The starting design was a 67-residue, two-helix minibinder directed at a putative pre-16S rRNA nuclease from Gammaproteobacteria. All structures and effects on binding described here are a model's predictions rather than measurements.

Target sequence: MTTQTQTALGFDYGRKRIGIAIGQTLTQTARALNILPARDGKPQWHEVEKLIREWRPDLLIVGLPLHMDGSEHQITIEARRFSRQLEGRYRLPVILQDERLSSWAVEQALKTSPKTETSGKIDHLSAQLIVQDWLQTQTTKEDDE

Starting binder sequence: SEELEQMVVKIIVAFLRKFRKMYKRLLKQAKEAKSGEEKKKIKRKIKTLKKGAVDFVKAVLEAADNQ

A model of the two together, with the target as the first chain:
């Protein structure tokens, strides 16, 4: 299935902002692209469509923001709805990527660091981490977890 | 530099994937623990693991910031 080069567009869904990153299996590298505003969880769909037309991804990735104990909360439900809307609108496969530990660890590290220099370097990291995590799953899926 | 940022992200992701695996395993063990004493030991391990993960991510980000 995955012997071909694939381009993935990833989303860090939020009610006020949606982070976006691009990744390619050939290079095994994710790159942050943009942060789109959202209004009470409503995406700017024409901006999402522009990105899909520009990058022509083979699949989409949505981060799944679970609680640390694995339970769901309201934003998890909204992220799942967003993933269904993506699939319905663009007819591309959508992967839900567990981001609970990466998002938590980075957020905690930011809270305890001087924020000016560190914040400027990692403001765009959230979506990038989601896509990079997915890329690295592709190279280790033969391993038992 | 974009190359440094990409390397930092890859290092963080590689570590967090291992942390996620260990964290999930410990959560399952705590849920299935048969005694309160066993559960306490597992919860202490989880606390130590979480602190270590935060410290590692912080160290990597600080090292990258000093480049």
């Amino acid at each position: 299935m995955t012997t071909q080069t694939q381009t993935a567009l990833g989303f860090d869904y939020g009610r006020k902002r949606i982070g976006i990153a691009i990744g390619q299996t050939l290079t095994q590298t994710a790159r942050a692209l943009n942060i789109l505003p959202a209004r009470d969880g409503k995406p700017q769909w024409h901006e999402v469509e522009k990105l899909i037309r520009e990058w022509r991804p083979d699949l989409l990735i949505v981060g799944l923001p679970l609680h640390m104990d694995g339970s769901e909360h309201q934003i998890t439900i909204e992220a799942r709805r967003f993933s269904r809307q993506l699939e319905g609108r663009y007819r591309l496969p959508v992967i839900l990527q567990d981001e609970r530990l990466s998002s938590w660890a980075v957020e905690q590290a930011l809270k305890t660091s001087p924020k000016t220099e560190t914040s400027g370097k990692i403001d765009h990291l959230s979506a990038q981490l989601i896509v990079q995590d997915w890329l690295q799953t592709q190279t280790t899926k033969e391993d038992d977890e | 530099s974009e190359e440094l940022e990409q390397m930092v992200v890859k290092i963080i992701v590689a570590f967090l994937r291992k942390f996620r695996k260990m964290y999930k395993r410990l959560l399952k063990q705590a849920k299935e623990a048969k005694s309160g004493e066993e559960k306490k030991k597992i919860k202490r391990k989880i606390k130590t693991l979480k602190k270590g993960a935060v410290d590692f991510v912080k160290a990597v980000l600080e090292a990258a910031d000093n480049q």

On the binder's first helix, V9 and V13 lay against target residues Q128 to Q136, R17 and R20 formed salt bridges with target D133, and Y23 reached target M68 and L101. On the second, K50, V54, V57 and K58 followed the target helix from W104 to T112.

## Trial 1

V9F, K24Q and K58E together were predicted to weaken binding greatly. The variant could not be placed reliably. Enlarging V9 beside target Q128 and Q132, or reversing the charge of K58 beside A109 and T112, may have contributed.

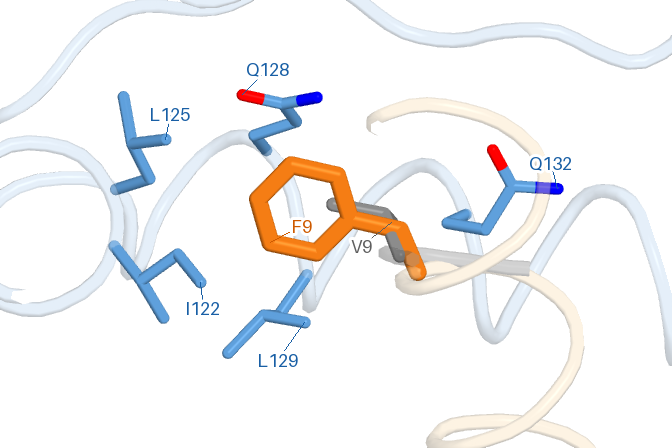
V9F near target L125, Q128 and Q132, with the old side chain gray, the new one orange and target residues blue. Only one of the repeated predictions is pictured each time, with dashes for its possible hydrogen bonds; the discussion ignores those that don't recur across predictions.

## Trial 2

With V9R and K24S, the binder was predicted to bind worse. R9 hydrogen-bonded to target Q128, and S24 removed a like-charge pairing with target R100. However, binder R17 lost hydrogen bonds to the target's D133 backbone and T137, suggesting a disturbed fit farther along the helix.

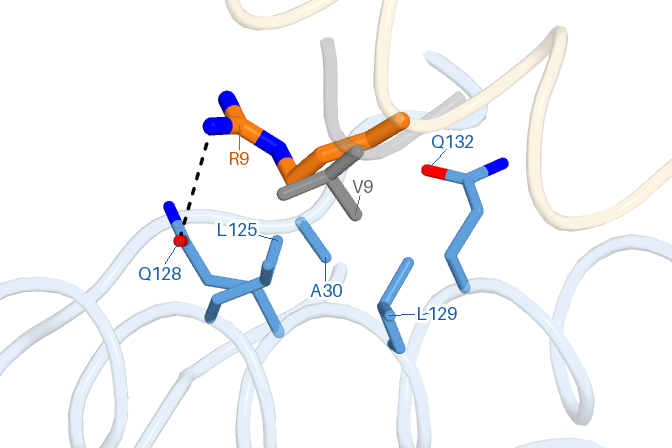
V9R with target L125, Q128, L129 and Q132.

## Trial 3

K10E with K50Y was expected to reduce affinity. K10 had hydrogen-bonded to target T29, and K50 had rested against target W104. The new binding mode was too uncertain to show which change mattered.

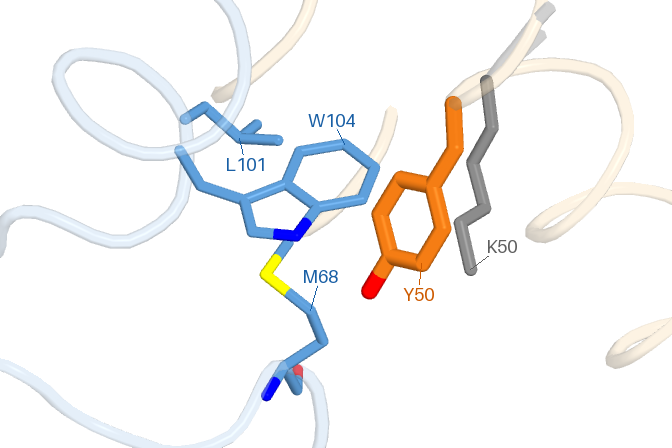
K50Y with target M68, L101 and W104.

## Trial 4

The combination V13T, K50M and D65A was predicted to be harmful. T13 hydrogen-bonded to target Q136 and M50 reached target M68, but A65 gave up a salt bridge to target K121. Binder R17 also lost its salt bridge to D133, perhaps because the more polar T13 altered the seating of the helix.

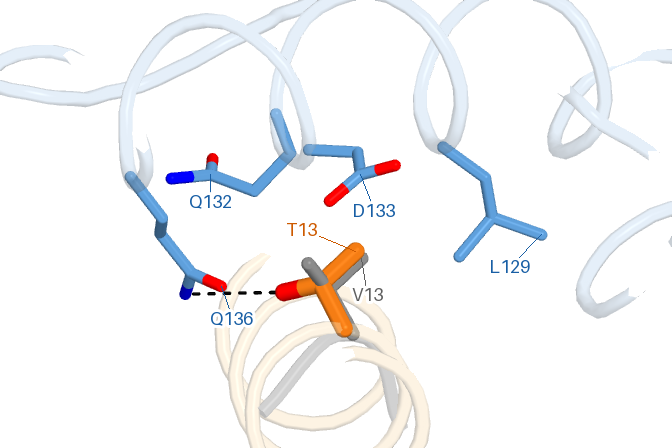
V13T with target L129, Q132, D133 and Q136.

## Trial 5

V9Y and K24E were predicted to weaken binding. Y9 reached target L125 but left Q132. E24 formed a salt bridge with target R100 while approaching the acidic D98, apparently exchanging one repulsion for another.

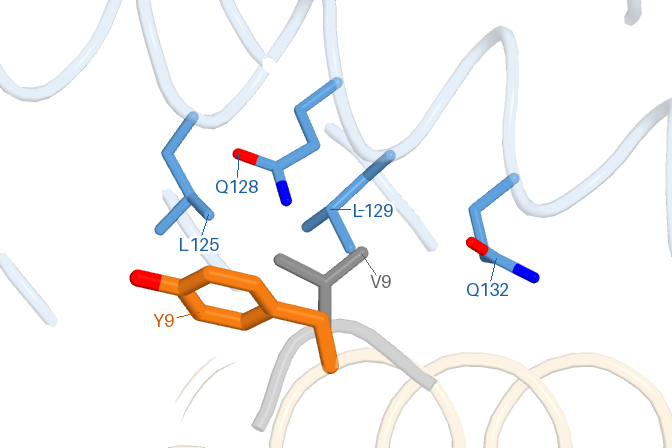
V9Y with target L125, Q128, L129 and Q132.

## Trial 6

A variant carrying Q6L, R17W and K50R was predicted to bind far worse. Its position on the target was unresolved. Tryptophan cannot reproduce the salt bridge and hydrogen bonds that R17 made around target D133 and T137, a plausible but unisolated cause.

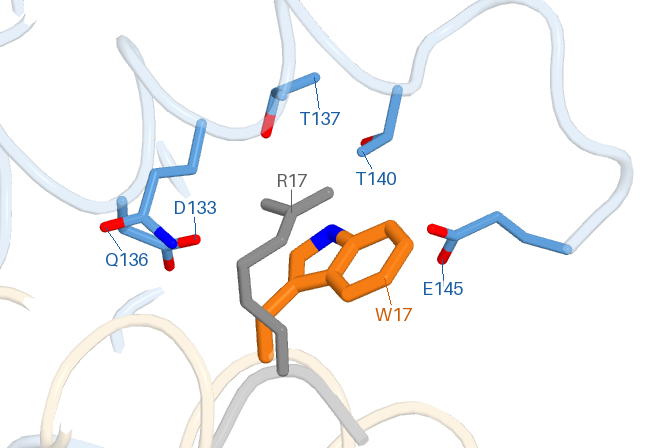
R17W, overlaid on the earlier design's pose, with target D133, Q136 and T137.

## Trial 7

L16I, F19Y and K21G were predicted to be harmless, with no clear gain. I16 kept target S102 and added L101, while Y19 drew back from L101, so the two may have offset each other. K21 had scarcely contacted the target. The mutations were not retained.

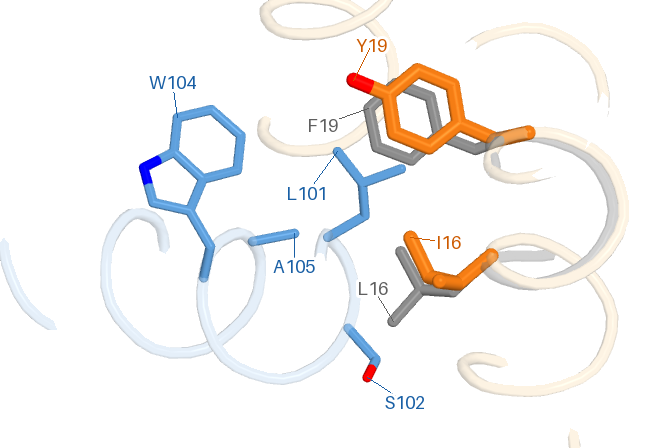
L16I and F19Y with target L101, S102, W104 and A105.

## Trial 8

E2M with N66S was expected to leave affinity about the same. M2 replaced a salt bridge to target R31 with simple contact, suggesting that this charge pair was dispensable. Position 66 made no lasting contact in either form. The starting design remained the best so far.

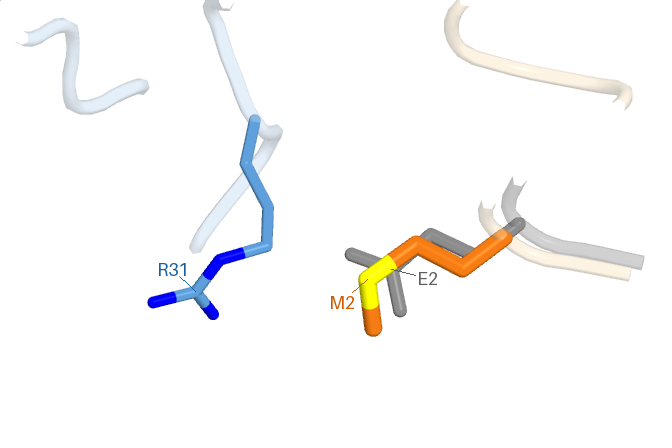
E2M with target R31.

## Trial 9

R20K and L61E were predicted to be harmful. No dependable complex emerged. Lysine offers fewer hydrogen-bond donors than the arginine that had paired with target D133, and glutamate put a charge where leucine had met the nonpolar target I122. Either could have been responsible.

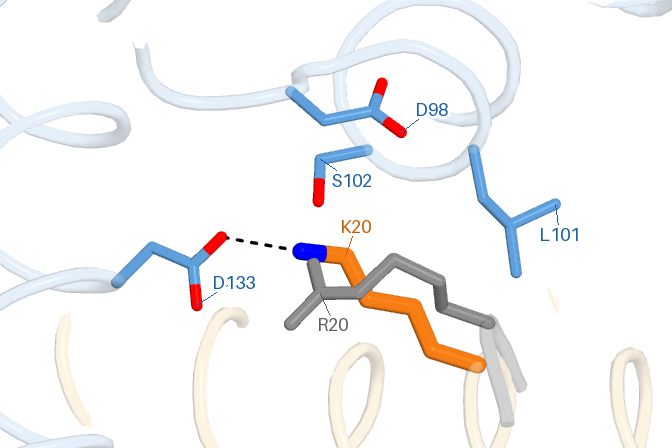
R20K with target D98, L101, S102 and D133.

## Trial 10

Introducing E5Q, L16R and V57W was expected to reduce affinity. Q5 hydrogen-bonded to target Q128, and W57 contacted target A105 instead of A109. R16 formed a salt bridge with target D133 while binder R17 lost hydrogen bonds there and at T137, possibly because the arginines competed.

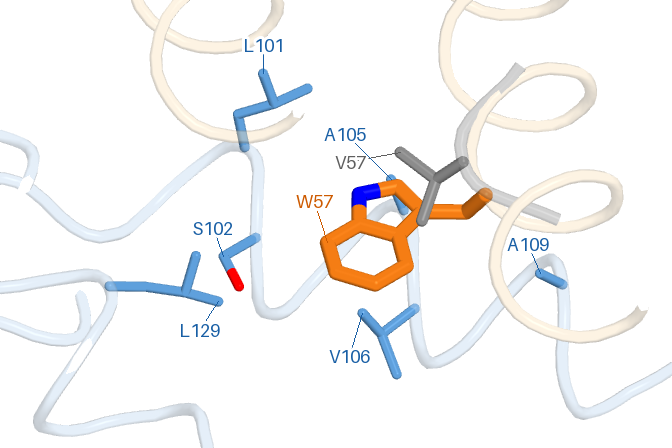
V57W with target A105, V106 and A109.

## Trial 11

The binder with V9A, A14P and L16F was predicted to bind worse. A9 kept target Q132, P14 met Q136, and F16 added L101 and A105, while binder Q6 left T29. Proline lacks the backbone hydrogen that a helix needs, so distortion may have outweighed the added contacts.

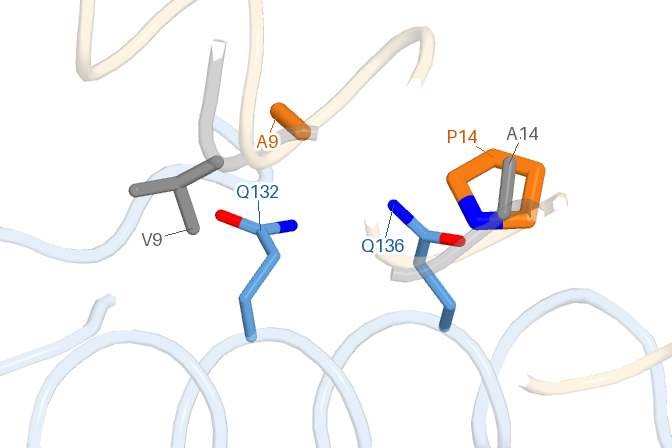
V9A and A14P with target Q132 and Q136, the old binder overlaid on the new pose.

## Trial 12

I12E, Y23W and L61D were predicted to weaken binding severely. The model found no convincing placement. The mutations put acids where nonpolar residues had faced target L129 and I122, and a larger ring near M68 and L101, all potentially costly.

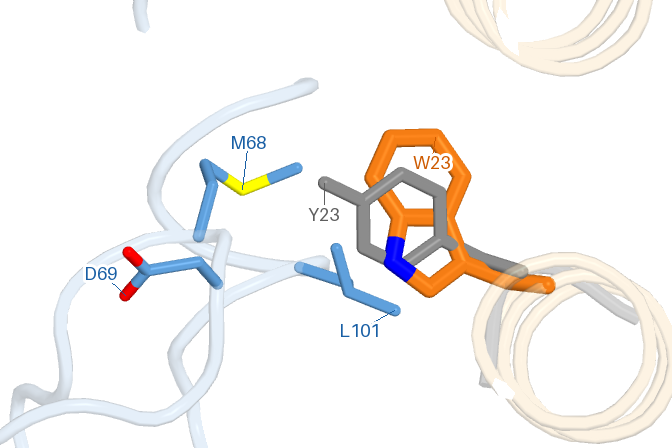
Y23W, overlaid on the earlier design's pose, with target M68, D69 and L101.

## Trial 13

A14S, R17Q and Y23L were predicted to strengthen binding. S14 added a hydrogen bond to target Q136, and Q17 hydrogen-bonded to D133 and T137 without needing a charge. L23 kept target L101 but lost M68. Binder R20 gained hydrogen bonds to target S102 and the R100 backbone, and this wider polar network may explain the gain. All three mutations were carried forward.

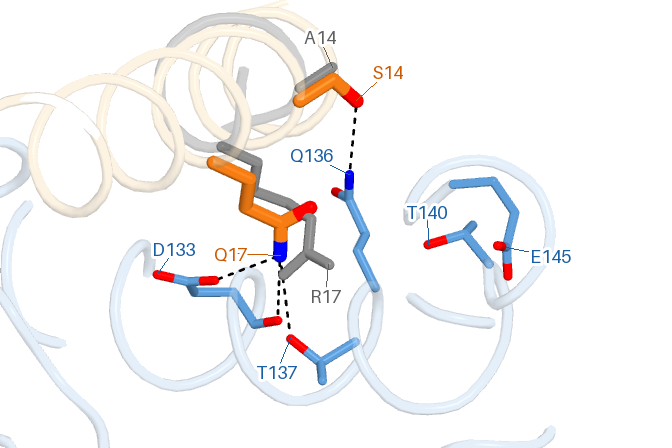
R17Q and A14S with target D133, Q136 and T137.

## Trial 14

Adding V9A, I12L and K41E was expected to enhance affinity. A9 still met target Q128 and Q132, and L12 settled against L125 and L129, where isoleucine had only grazed L129. E41 lay away from the interface. Better nonpolar packing probably outweighed the lost hydrogen bond from binder K10 to target T29. This became the best design so far.

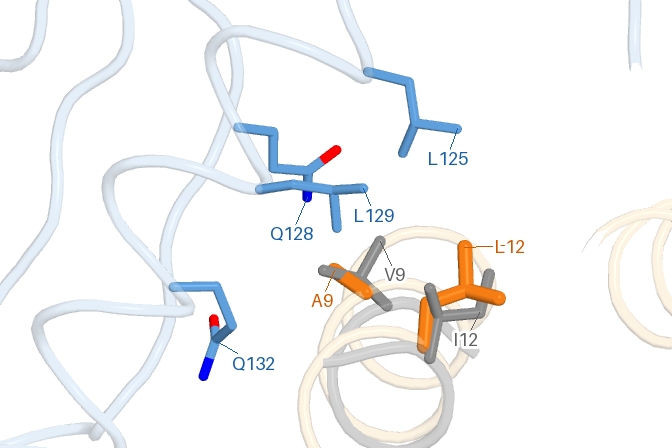
V9A and I12L with target L125, Q128, L129 and Q132.

## Trial 15

Relative to that design, S14K, L16F and K58P were predicted to be harmful. K14 lost the hydrogen bond to target Q136, and P58 lost target T112 and may have bent the second helix. F16 again reached target L101 and A105, but as in trial 11, an accompanying proline obscured its own effect.

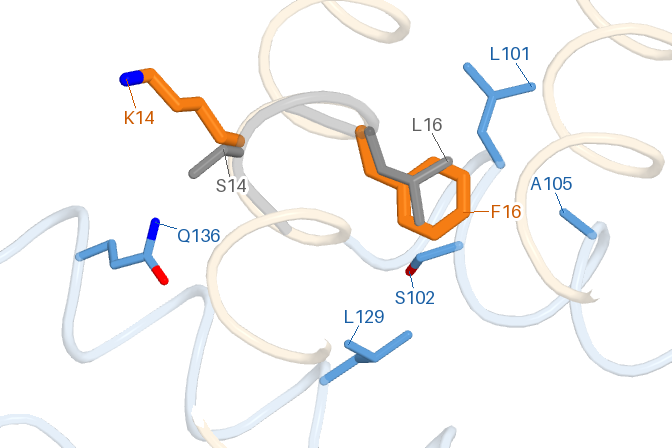
L16F and S14K with target L101, S102, A105 and Q136.

## Trial 16

L27N with K50M was predicted to be helpful. N27 stayed against target D69 and added a hydrogen bond to the M68 backbone. M50 touched target M68, L101 and W104, a largely nonpolar patch that should suit methionine, where lysine had reached only W104. Binder L23 gained M68 and R100, and R20 formed a salt bridge with D98. Both mutations were kept.

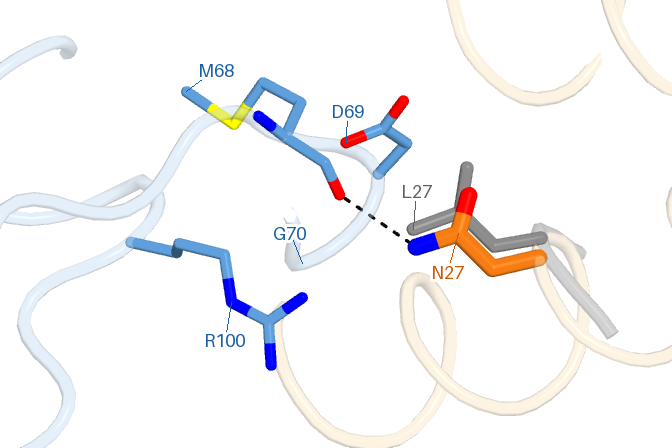
L27N with target M68, D69, G70 and R100.

## Trial 17

K24Y, N27A and M50W were expected to reduce affinity sharply from the best design so far. Y24 replaced a salt bridge to target D98 with hydrogen bonds to D98 and R100, A27 let go of the M68 loop, and W50 lost L101. Binder R20 also lost D98 and the R100 backbone, suggesting that this whole end had loosened.

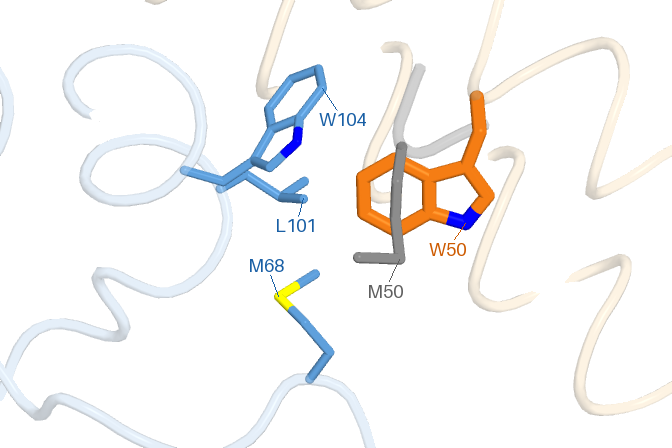
M50W with target M68, L101 and W104.

## Trial 18

With K10L, Q17K and L23N, the binder was predicted to bind much worse. L10 kept target Q132, but K17, despite its complementary charge, lost the hydrogen bonds to D133 and T137. N23 bonded to the M68 backbone but gave up packing against M68, R100 and L101. Binder S14 and R20 also lost hydrogen bonds, so the disruption appeared widespread.

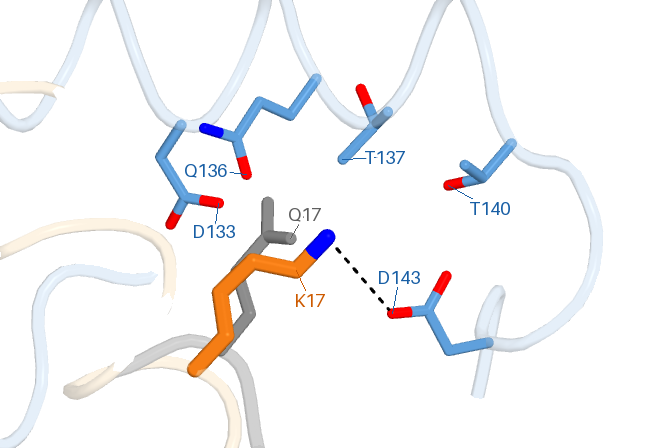
Q17K with target D133, Q136 and T137.

## Final design

The best design overall came from trial 16 and carried V9A, I12L, A14S, R17Q, Y23L, L27N, K41E and K50M. It was predicted to bind far better than the start, with a confidently modelled interface.

Final binder sequence: SEELEQMVAKILVSFLQKFRKMLKRLNKQAKEAKSGEEKKEIKRKIKTLMKGAVDFVKAVLEAADNQ

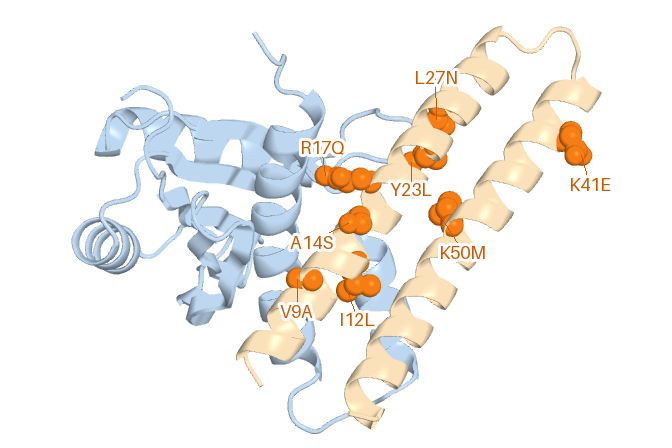
The final complex, with the target pale blue, the binder pale orange and side chains differing from the start as orange spheres.

## What the target wants

Because mutations were made in groups, individual preferences remain inferences. The predictions favored a polar network along the binder's first helix: S14 to target Q136, Q17 to D133 and T137, R20 to D98, R100, S102 and D133, K24 to D98, and N27 to the M68 backbone. Suitable hydrogen bonds seemed to matter more than charge at position 17.

Around this network they favored modest nonpolar side chains: binder A9 beside target Q128, L12 and V13 against L129, and L23 and M50 on the M68 and L101 patch. Binder V54, V57, K58 and L61 covered the target helix from W104 to T112.

Variants were predicted to bind worse when they carried large residues at binder position 9, aromatics at 50, tryptophan or lysine at 17, acids at 12 or 61, or prolines within the helices. New contacts did not rescue variants that disrupted the hydrogen bonds around target D133.